The target is the catalytic subunit of molybdopterin synthase from Planctomycetaceae: MKKTSHQKFESDETGSLRIELTESPIDHSELLNSVQDHSCGASVLFLGTVREFTNGKQTDSLTYEAYHEMAISEIHKLIEQARQQWNVKHIGIIHRLGPLALGETAVAIAVSSPHRADSFAAAQFLMDEIKKSVPIWKQEHWSDGTTEWVHPSQT

The starting design is a helical minibinder of 91 residues: LDYFAQQLSLMTEFHYEKKREREEAGGGGANEEEQRRREAETEREIEKARALLARLQRKEAATGEGPSQADVNALTAALPRLAAAGERMLQ

Here is the predicted structure of the unmutated complex.
């Protein structure tokens, strides 16, 4: 069976962006390294991981699904919005799809900028807006064997 | 309900944008009938999600109470179904 992944990468002298939807485990160290730049004195890595309890129920595993082409398009728009608001140079976002176990990384966001305030602000903005508008959904597989689609913005 | 309304609106807009792009690229390719069938499937899922959302919005307006957990679950599940139809259309 073929693994499915979608990517978008753009790079020029003003900076770069990288968007990846993947069923493979996220290599967040590689992502963080990819946003390093001698002109940037700051970088931020945000990791969203699978936690043991959600809404008082014990999670056995999660499955993430996405509308792939639309998700890439919407994330790209959010990156452009962040670059209009803050002086950030490199932005990388990887979201895991498919089944995830407890403690696995579901999303990684790496941002670099000349000065730290822009990196913190952009990373927070990107994660908040992704949860609001990007068509990526999770299905909880509860320990009692039942499943439920959970709205991301309720976390 | 605002999240679902926004998501459904964005997904609907994305669907018709892609449909327009295919038609402008010169529809009538080798699989035209199959492509039209997939577009119709996606549009049926849009209609189902709209109807469910509208019913829940009317109930909330009439009662002043938000949707039940069962209603939220049904609406939340409708979005991945719409996405699955859209993915088949874009193959």
């Amino acid at each position: 069976m073929k693994k499915t992944s979608h990517q978008k990468f753009e790079s020029d002298e003003t900076g770069s962006l990288r968007i990846e939807l993947t069923e493979s485990p996220i290599d967040h160290s590689e992502l963080l390294n990819s946003v390093q730049d001698h002109s940037c004195g700051a970088s931020v890595l945000f990791l969203g991981t699978v936690r043991e309890f959600t809404n008082g129920k014990q999670t056995d595993s999660l499955t993430y699904e996405a509308y792939h082409e639309m998700a890439i398009s919407e994330i790209h728009k959010l990156i452009e919005q962040a670059r209009q608001q803050w002086n950030v140079k490199h932005i990388g976002i990887i979201h895991r799809l498919g089944p995830l176990a407890l403690g696995e990384t579901a999303v990684a966001i790496a941002v670099s900028s000349p000065h730290r305030a822009d990196s913190f602000a952009a990373a927070q903005f990107l994660m908040d807006e992704i949860k609001k508008s990007v068509p990526i959904w999770k299905q909880e597989h509860w320990s009692d064997g039942t499943t439920e689609w959970v709205h991301p913005s309720q976390t | 309900l605002d999240y679902f309304a926004q998501q459904l609106s964005l997904m609907t807009e994305f669907h018709y944008e892609k449909k327009r792009e295919r038609e402008e690229a010169g529809g009538g390719g080798a699989n035209e009938e199959e492509q039209r069938r997939r577009e119709a499937e996606t549009e049926r899922e849009i209609e189902k999600a709209r109807a469910l959302l509208a019913r829940l919005q009317r109930k909330e307006a009439a009662t002043g109470e938000g949707p039940s957990q069962a209603d939220v679950n049904a609406l939340t599940a409708a979005l991945p179904r719409l996405a699955a139809a859209g993915e088949r259309m874009l193959q």

The site runs from the target's Y67 and the adjoining helical residues H68, E69 and M70, across W137 on a strand, to W149 and H151. Binder helix 1 sets Y3 and F4 against H151, M11 against Y67, M70 and W137, and F14 against Y67, E69 and M70. Helix 3 passes over W149, W137 and Y67, presenting T76, L79, P80, A83, E87 and L90. All structures and binding outcomes here are computational estimates, and none has been measured.

## Variant 1: F14→M

With F14→M in binder helix 1, predicted binding is much weaker. The phenylalanine ring lies against the target's Y67, E69 and M70. The methionine variant cannot be placed reliably on the target, so we can only infer that a flexible chain is a poor substitute for a flat ring here.

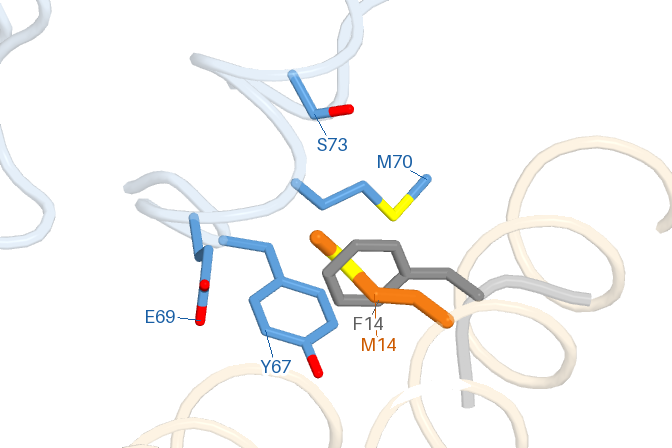
F14→M beside target Y67, E69, M70 and S73, with the old side chain gray, the new one orange and target residues blue. These views use one predicted model apiece and draw its polar contacts as dashes; a bond that most other predictions lack is treated as absent in the text.

## Variant 2: N73→R

N73→R, in helix 3, is predicted to be tolerated, without benefit. Asparagine only grazes the target's E148 and W149, whereas arginine rests against E148, though no salt bridge appears. Elsewhere, binder M11 loses contact with target Y67. The starting design remains the current lead.

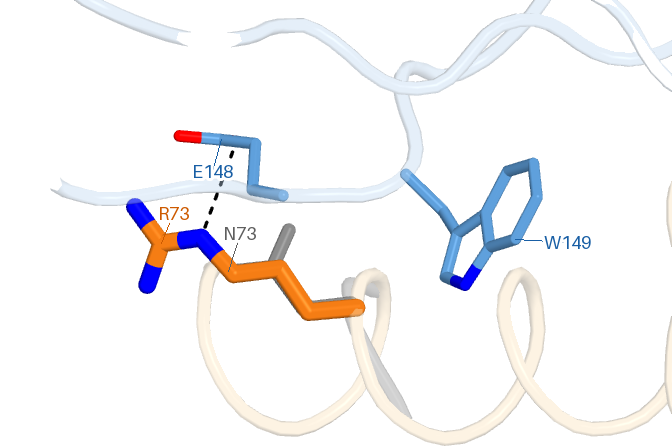
N73→R near target E148 and W149.

## Variant 3: G86→L

The helix 3 change G86→L ranks far worse. Glycine just brushes the target's Y67, and with leucine there is no dependable model of the complex. The helix may pass too close to that tyrosine to admit a bulky side chain.

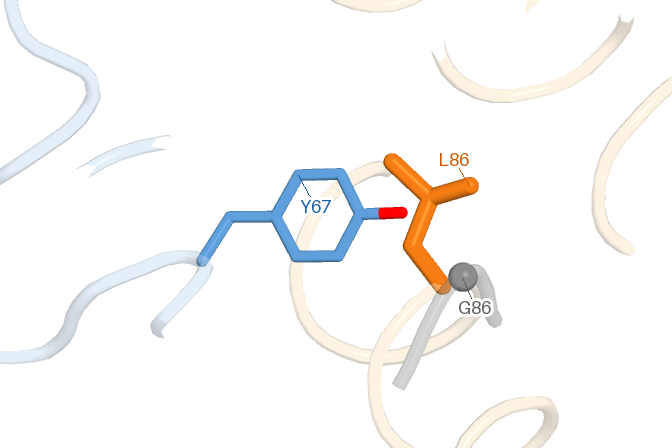
G86→L next to target Y67.

## Variant 4: N73→D and T76→F

Together, N73→D and T76→F are predicted to strengthen binding. Threonine meets only the target's W149, while phenylalanine reaches W137, W149 and H151. The aspartate stays peripheral, skimming W149. On helix 1, binder Y3 gains packing against target W137 and P152, and Q7 gains a hydrogen bond to W137.

A nonpolar side chain among those target rings is chemically attractive, but the effects of the two changes cannot be separated. Both are carried forward in the current lead.

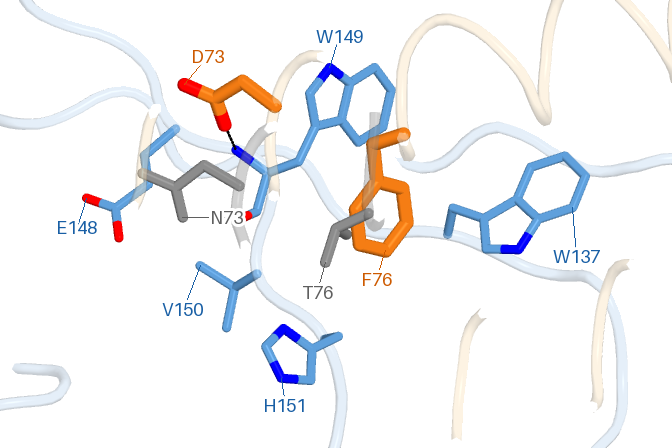
T76→F and N73→D with target W137, E148, W149, V150 and H151.

## Variant 5: L79→T and A83→G

Combining L79→T with A83→G sharply decreases predicted affinity. In the current lead, both binder residues sit on the target's W137, and A83 also meets Y67. The variant yields no trustworthy bound arrangement. Both changes remove nonpolar surface and tend to destabilize a helix, so either could be responsible.

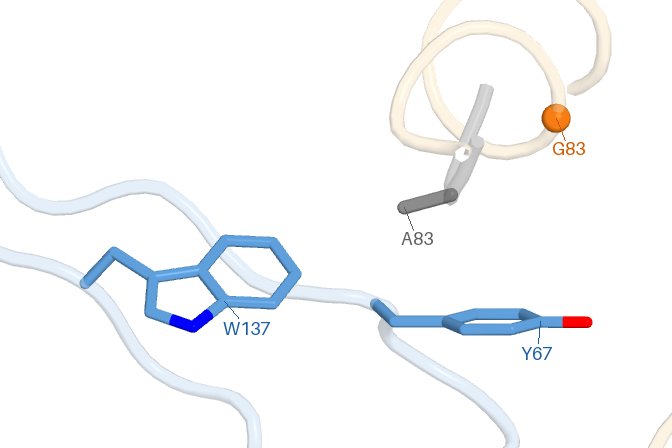
A83→G with target Y67 and W137, the variant superimposed on the earlier design's pose.

## Variant 6: L10→V and D73→L

The pair L10→V and D73→L is predicted to be severely damaging. Binder L10 makes only glancing contact with the target's M70 and S133, as D73 does with W149, and the variant's placement is uncertain. Such light contacts do not explain the loss. Valine's lower helix propensity or an exposed leucine might contribute.

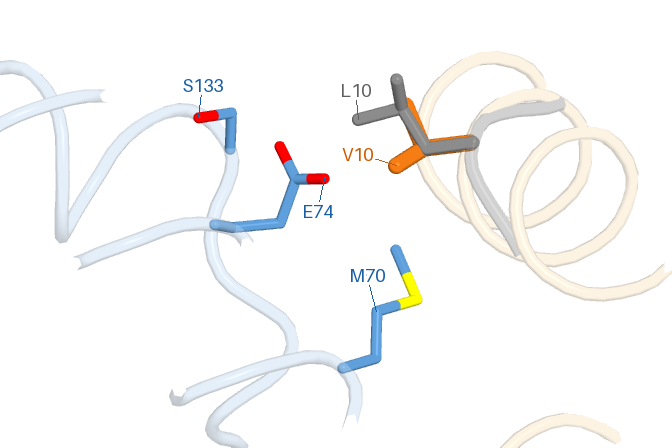
L10→V near target M70, E74 and S133.

## Variant 7: P80→M

With P80→M in helix 3, predicted affinity increases greatly. In the current lead, proline contacts only the target's W137. Methionine keeps that contact and extends to E65 and W149, although binder Y3 no longer packs against W137.

The long, pliable side chain probably fills space beside the tryptophans. Replacing proline also restores a backbone NH, which may make the helix more regular. This variant becomes the current lead.

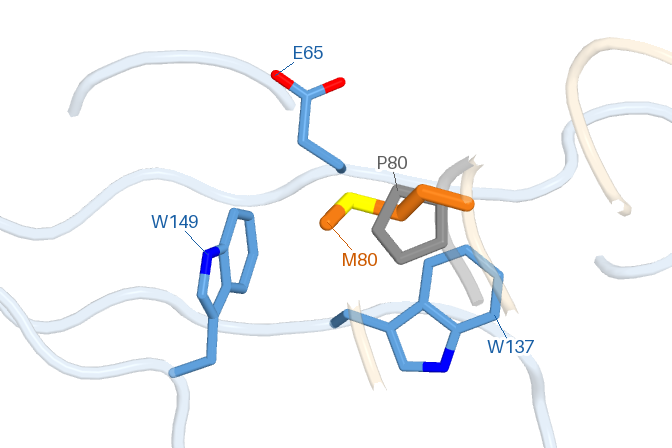
P80→M among target E65, W137 and W149.

## Variant 8: M11→F and L90→Y

When M11→F accompanies L90→Y, the design ranks far worse. Phenylalanine retains methionine's contacts with the target's Y67, M70 and W137 and adds P135. Tyrosine, like leucine, lies against target E69, and binder V72 picks up target H151.

The contacts alone do not account for the drop. A rigid ring at the central position 11 may fit less comfortably than methionine, but the tyrosine could also be at fault.

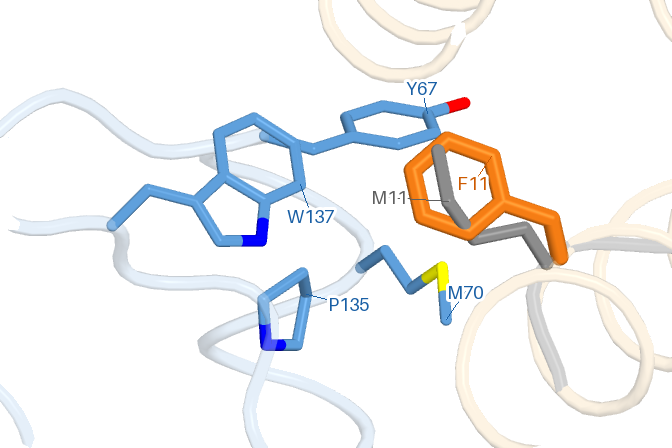
M11→F among target Y67, M70, P135 and W137.

## Variant 9: K59→Q

K59→Q leaves predicted binding essentially unchanged. The position is on binder helix 2, where neither side chain makes a persistent contact with the target, so losing the charge presumably matters little. The current lead keeps its lysine.

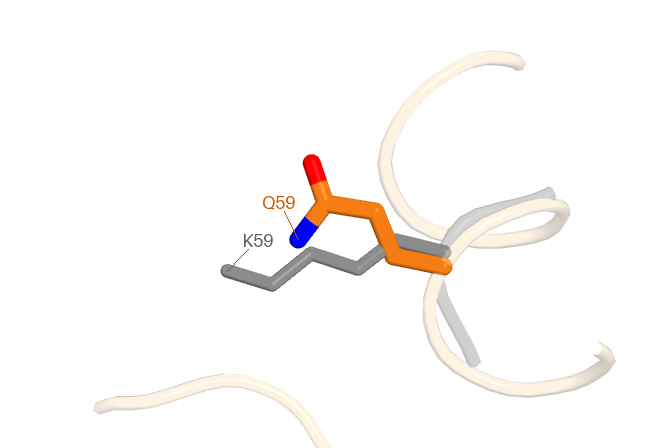
K59→Q, with no target residue close enough to draw.

## Variant 10: E87→K and L90→Y

E87→K together with L90→Y is predicted to weaken binding. The binder's glutamate lies against target Y67 and H68 and hydrogen-bonds to both the backbone and side chain of H68, despite the nearby negative charge of target E69. Lysine keeps the Y67 contact and a bond to the H68 side chain, but its backbone partner becomes target A66. Position 90 stays on E69.

Removing the like-charge pairing is evidently not enough to improve this variant. The altered grip on H68 may be costly, or the penalty may come from L90→Y, which variant 8 shares.

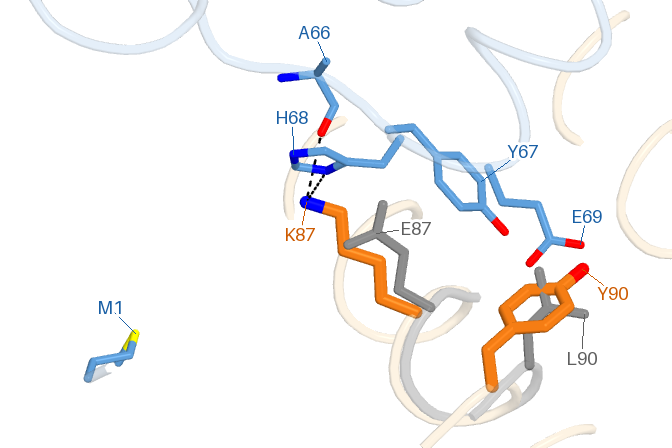
E87→K and L90→Y with target M1, A66, Y67, H68 and E69.

## Variant 11: V72→E

V72→E, in helix 3, ranks about level with the current lead. Valine sits at the fringe of the target's W149 and H151. Glutamate forms a hydrogen bond to H151, while binder D73 loses the one it makes to the W149 backbone in the current lead. This looks like an even exchange at the rim, and the change is not kept.

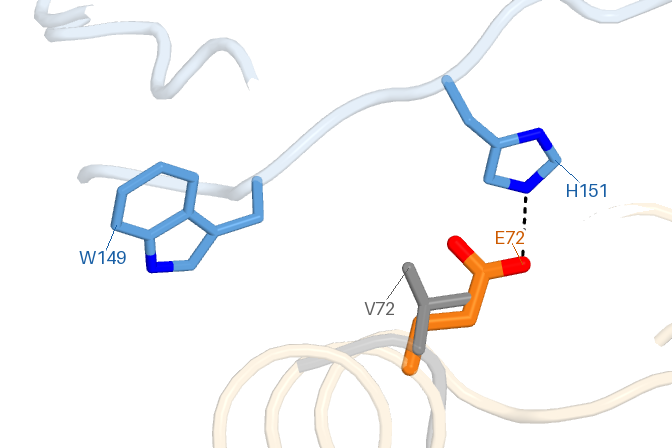
V72→E beside target W149 and H151.

## Variant 12: F76→V

F76→V is predicted to be tolerated, with no clear gain or loss. Phenylalanine now spans the target's W137, W149, V150 and H151, while valine holds only the tryptophans. Binder V72 gains contact with H151, and Q7 loses its hydrogen bond to W137.

With M80 present, a smaller nonpolar group at 76 appears sufficient, perhaps helped by V72. The current lead retains F76.

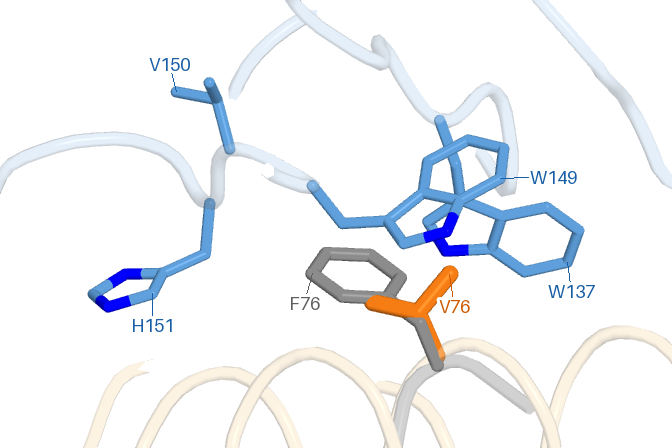
F76→V with target W137, W149, V150 and H151.

## Variant 13: Q7→M and F14→Y

With Q7→M and F14→Y in helix 1, predicted affinity holds steady. Glutamine hydrogen-bonds to the target's W137 and the backbone of S133, and touches P135. Methionine gives up those bonds but nestles against S133 and P135. Tyrosine keeps a ring on target Y67 and M70, without the E69 contact.

Unless the changes offset each other, both the Q7 hydrogen bonds and that E69 contact seem dispensable. Neither change is carried forward.

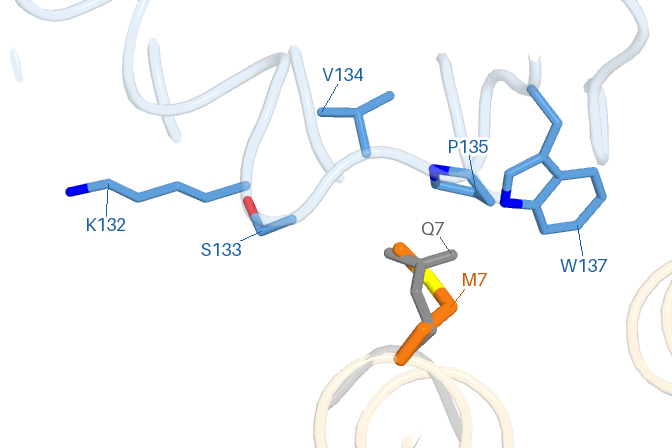
Q7→M near target K132, S133, V134, P135 and W137.

## Variant 14: F14→I

F14→I is predicted to weaken binding greatly. Isoleucine keeps the target's M70 but loses Y67 and E69. Other helix 1 contacts rearrange: binder L10 moves from target S133 to M70 and E74, Y3 gains packing on W137, Q7 loses its bond to W137, and E17 loses a salt bridge to target K77. The short, branched side chain probably cannot seat the helix as a ring does.

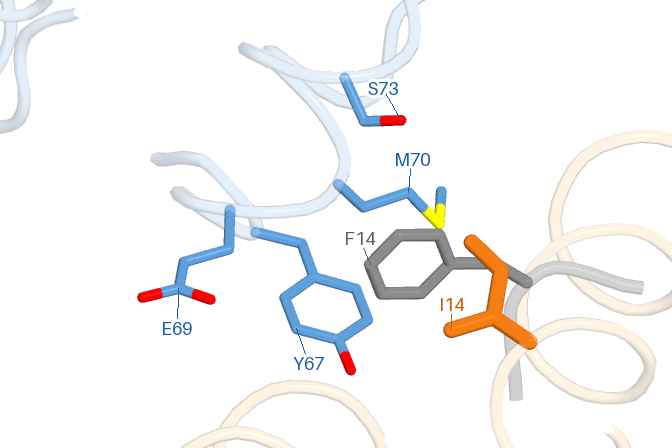
F14→I beside target Y67, E69, M70 and S73.

## Variant 15: F14→M

F14→M, this time made in the lead carrying D73, F76 and M80, again ranks far worse. Methionine reaches the target's Y67 and M70 but not E69. Binder E17 loses its salt bridge to target K77, while Y3 gains packing on W137.

Tyrosine has the same partners as methionine in the tolerated variant 13, so simply touching them is not enough. The likeliest reading is that this position needs the breadth and rigidity of an aromatic ring.

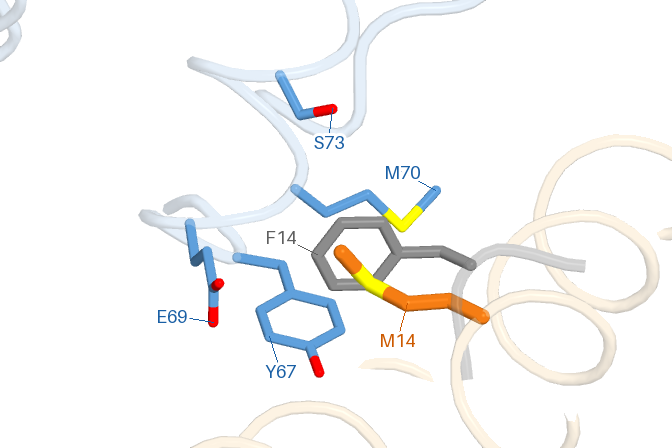
F14→M with target Y67, E69, M70 and S73.

## What the target wants from a binder

The best design overall is variant 7, which carries N73→D, T76→F and P80→M: LDYFAQQLSLMTEFHYEKKREREEAGGGGANEEEQRRREAETEREIEKARALLARLQRKEAATGEGPSQADVDALFAALMRLAAAGERMLQ

Its predicted binding is much stronger than that of the starting design, and its interface is modelled with confidence.

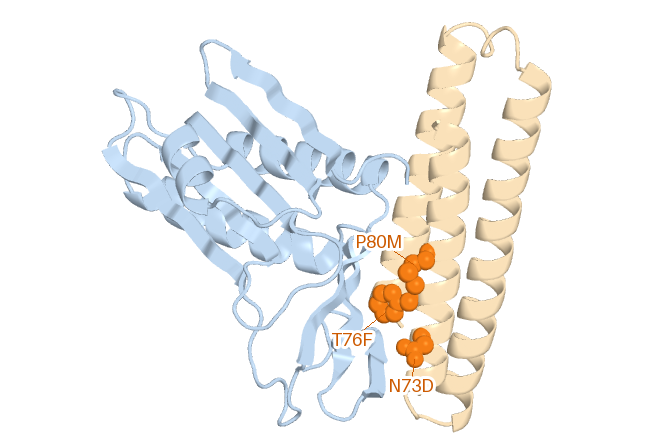
The final complex, with the target pale blue, the binder pale orange and the side chains changed by N73→D, T76→F and P80→M as orange spheres.

The predictions favor a close-fitting nonpolar surface over the target's Y67, M70, W137 and W149. On binder helix 1, that means an aromatic ring at 14, alongside M11, with Y3 and F4 covering target H151. On helix 3, it means methionine in place of proline at 80, the clearest individual gain, and a nonpolar residue at 76, where phenylalanine and valine both serve. They also favor keeping glycine at 86, close to target Y67.

Methionine or isoleucine at 14 and leucine at 86 are the clearest things to avoid. Binder L10, M11, L79, A83, L90 and the hydrogen-bonding E87 are prudent to retain, although the evidence for them comes only from paired changes. There appears to be more latitude at 7, 59 and 72, and neither glutamate at 72 nor arginine at 73 brings a predicted gain from its new contact at the rim.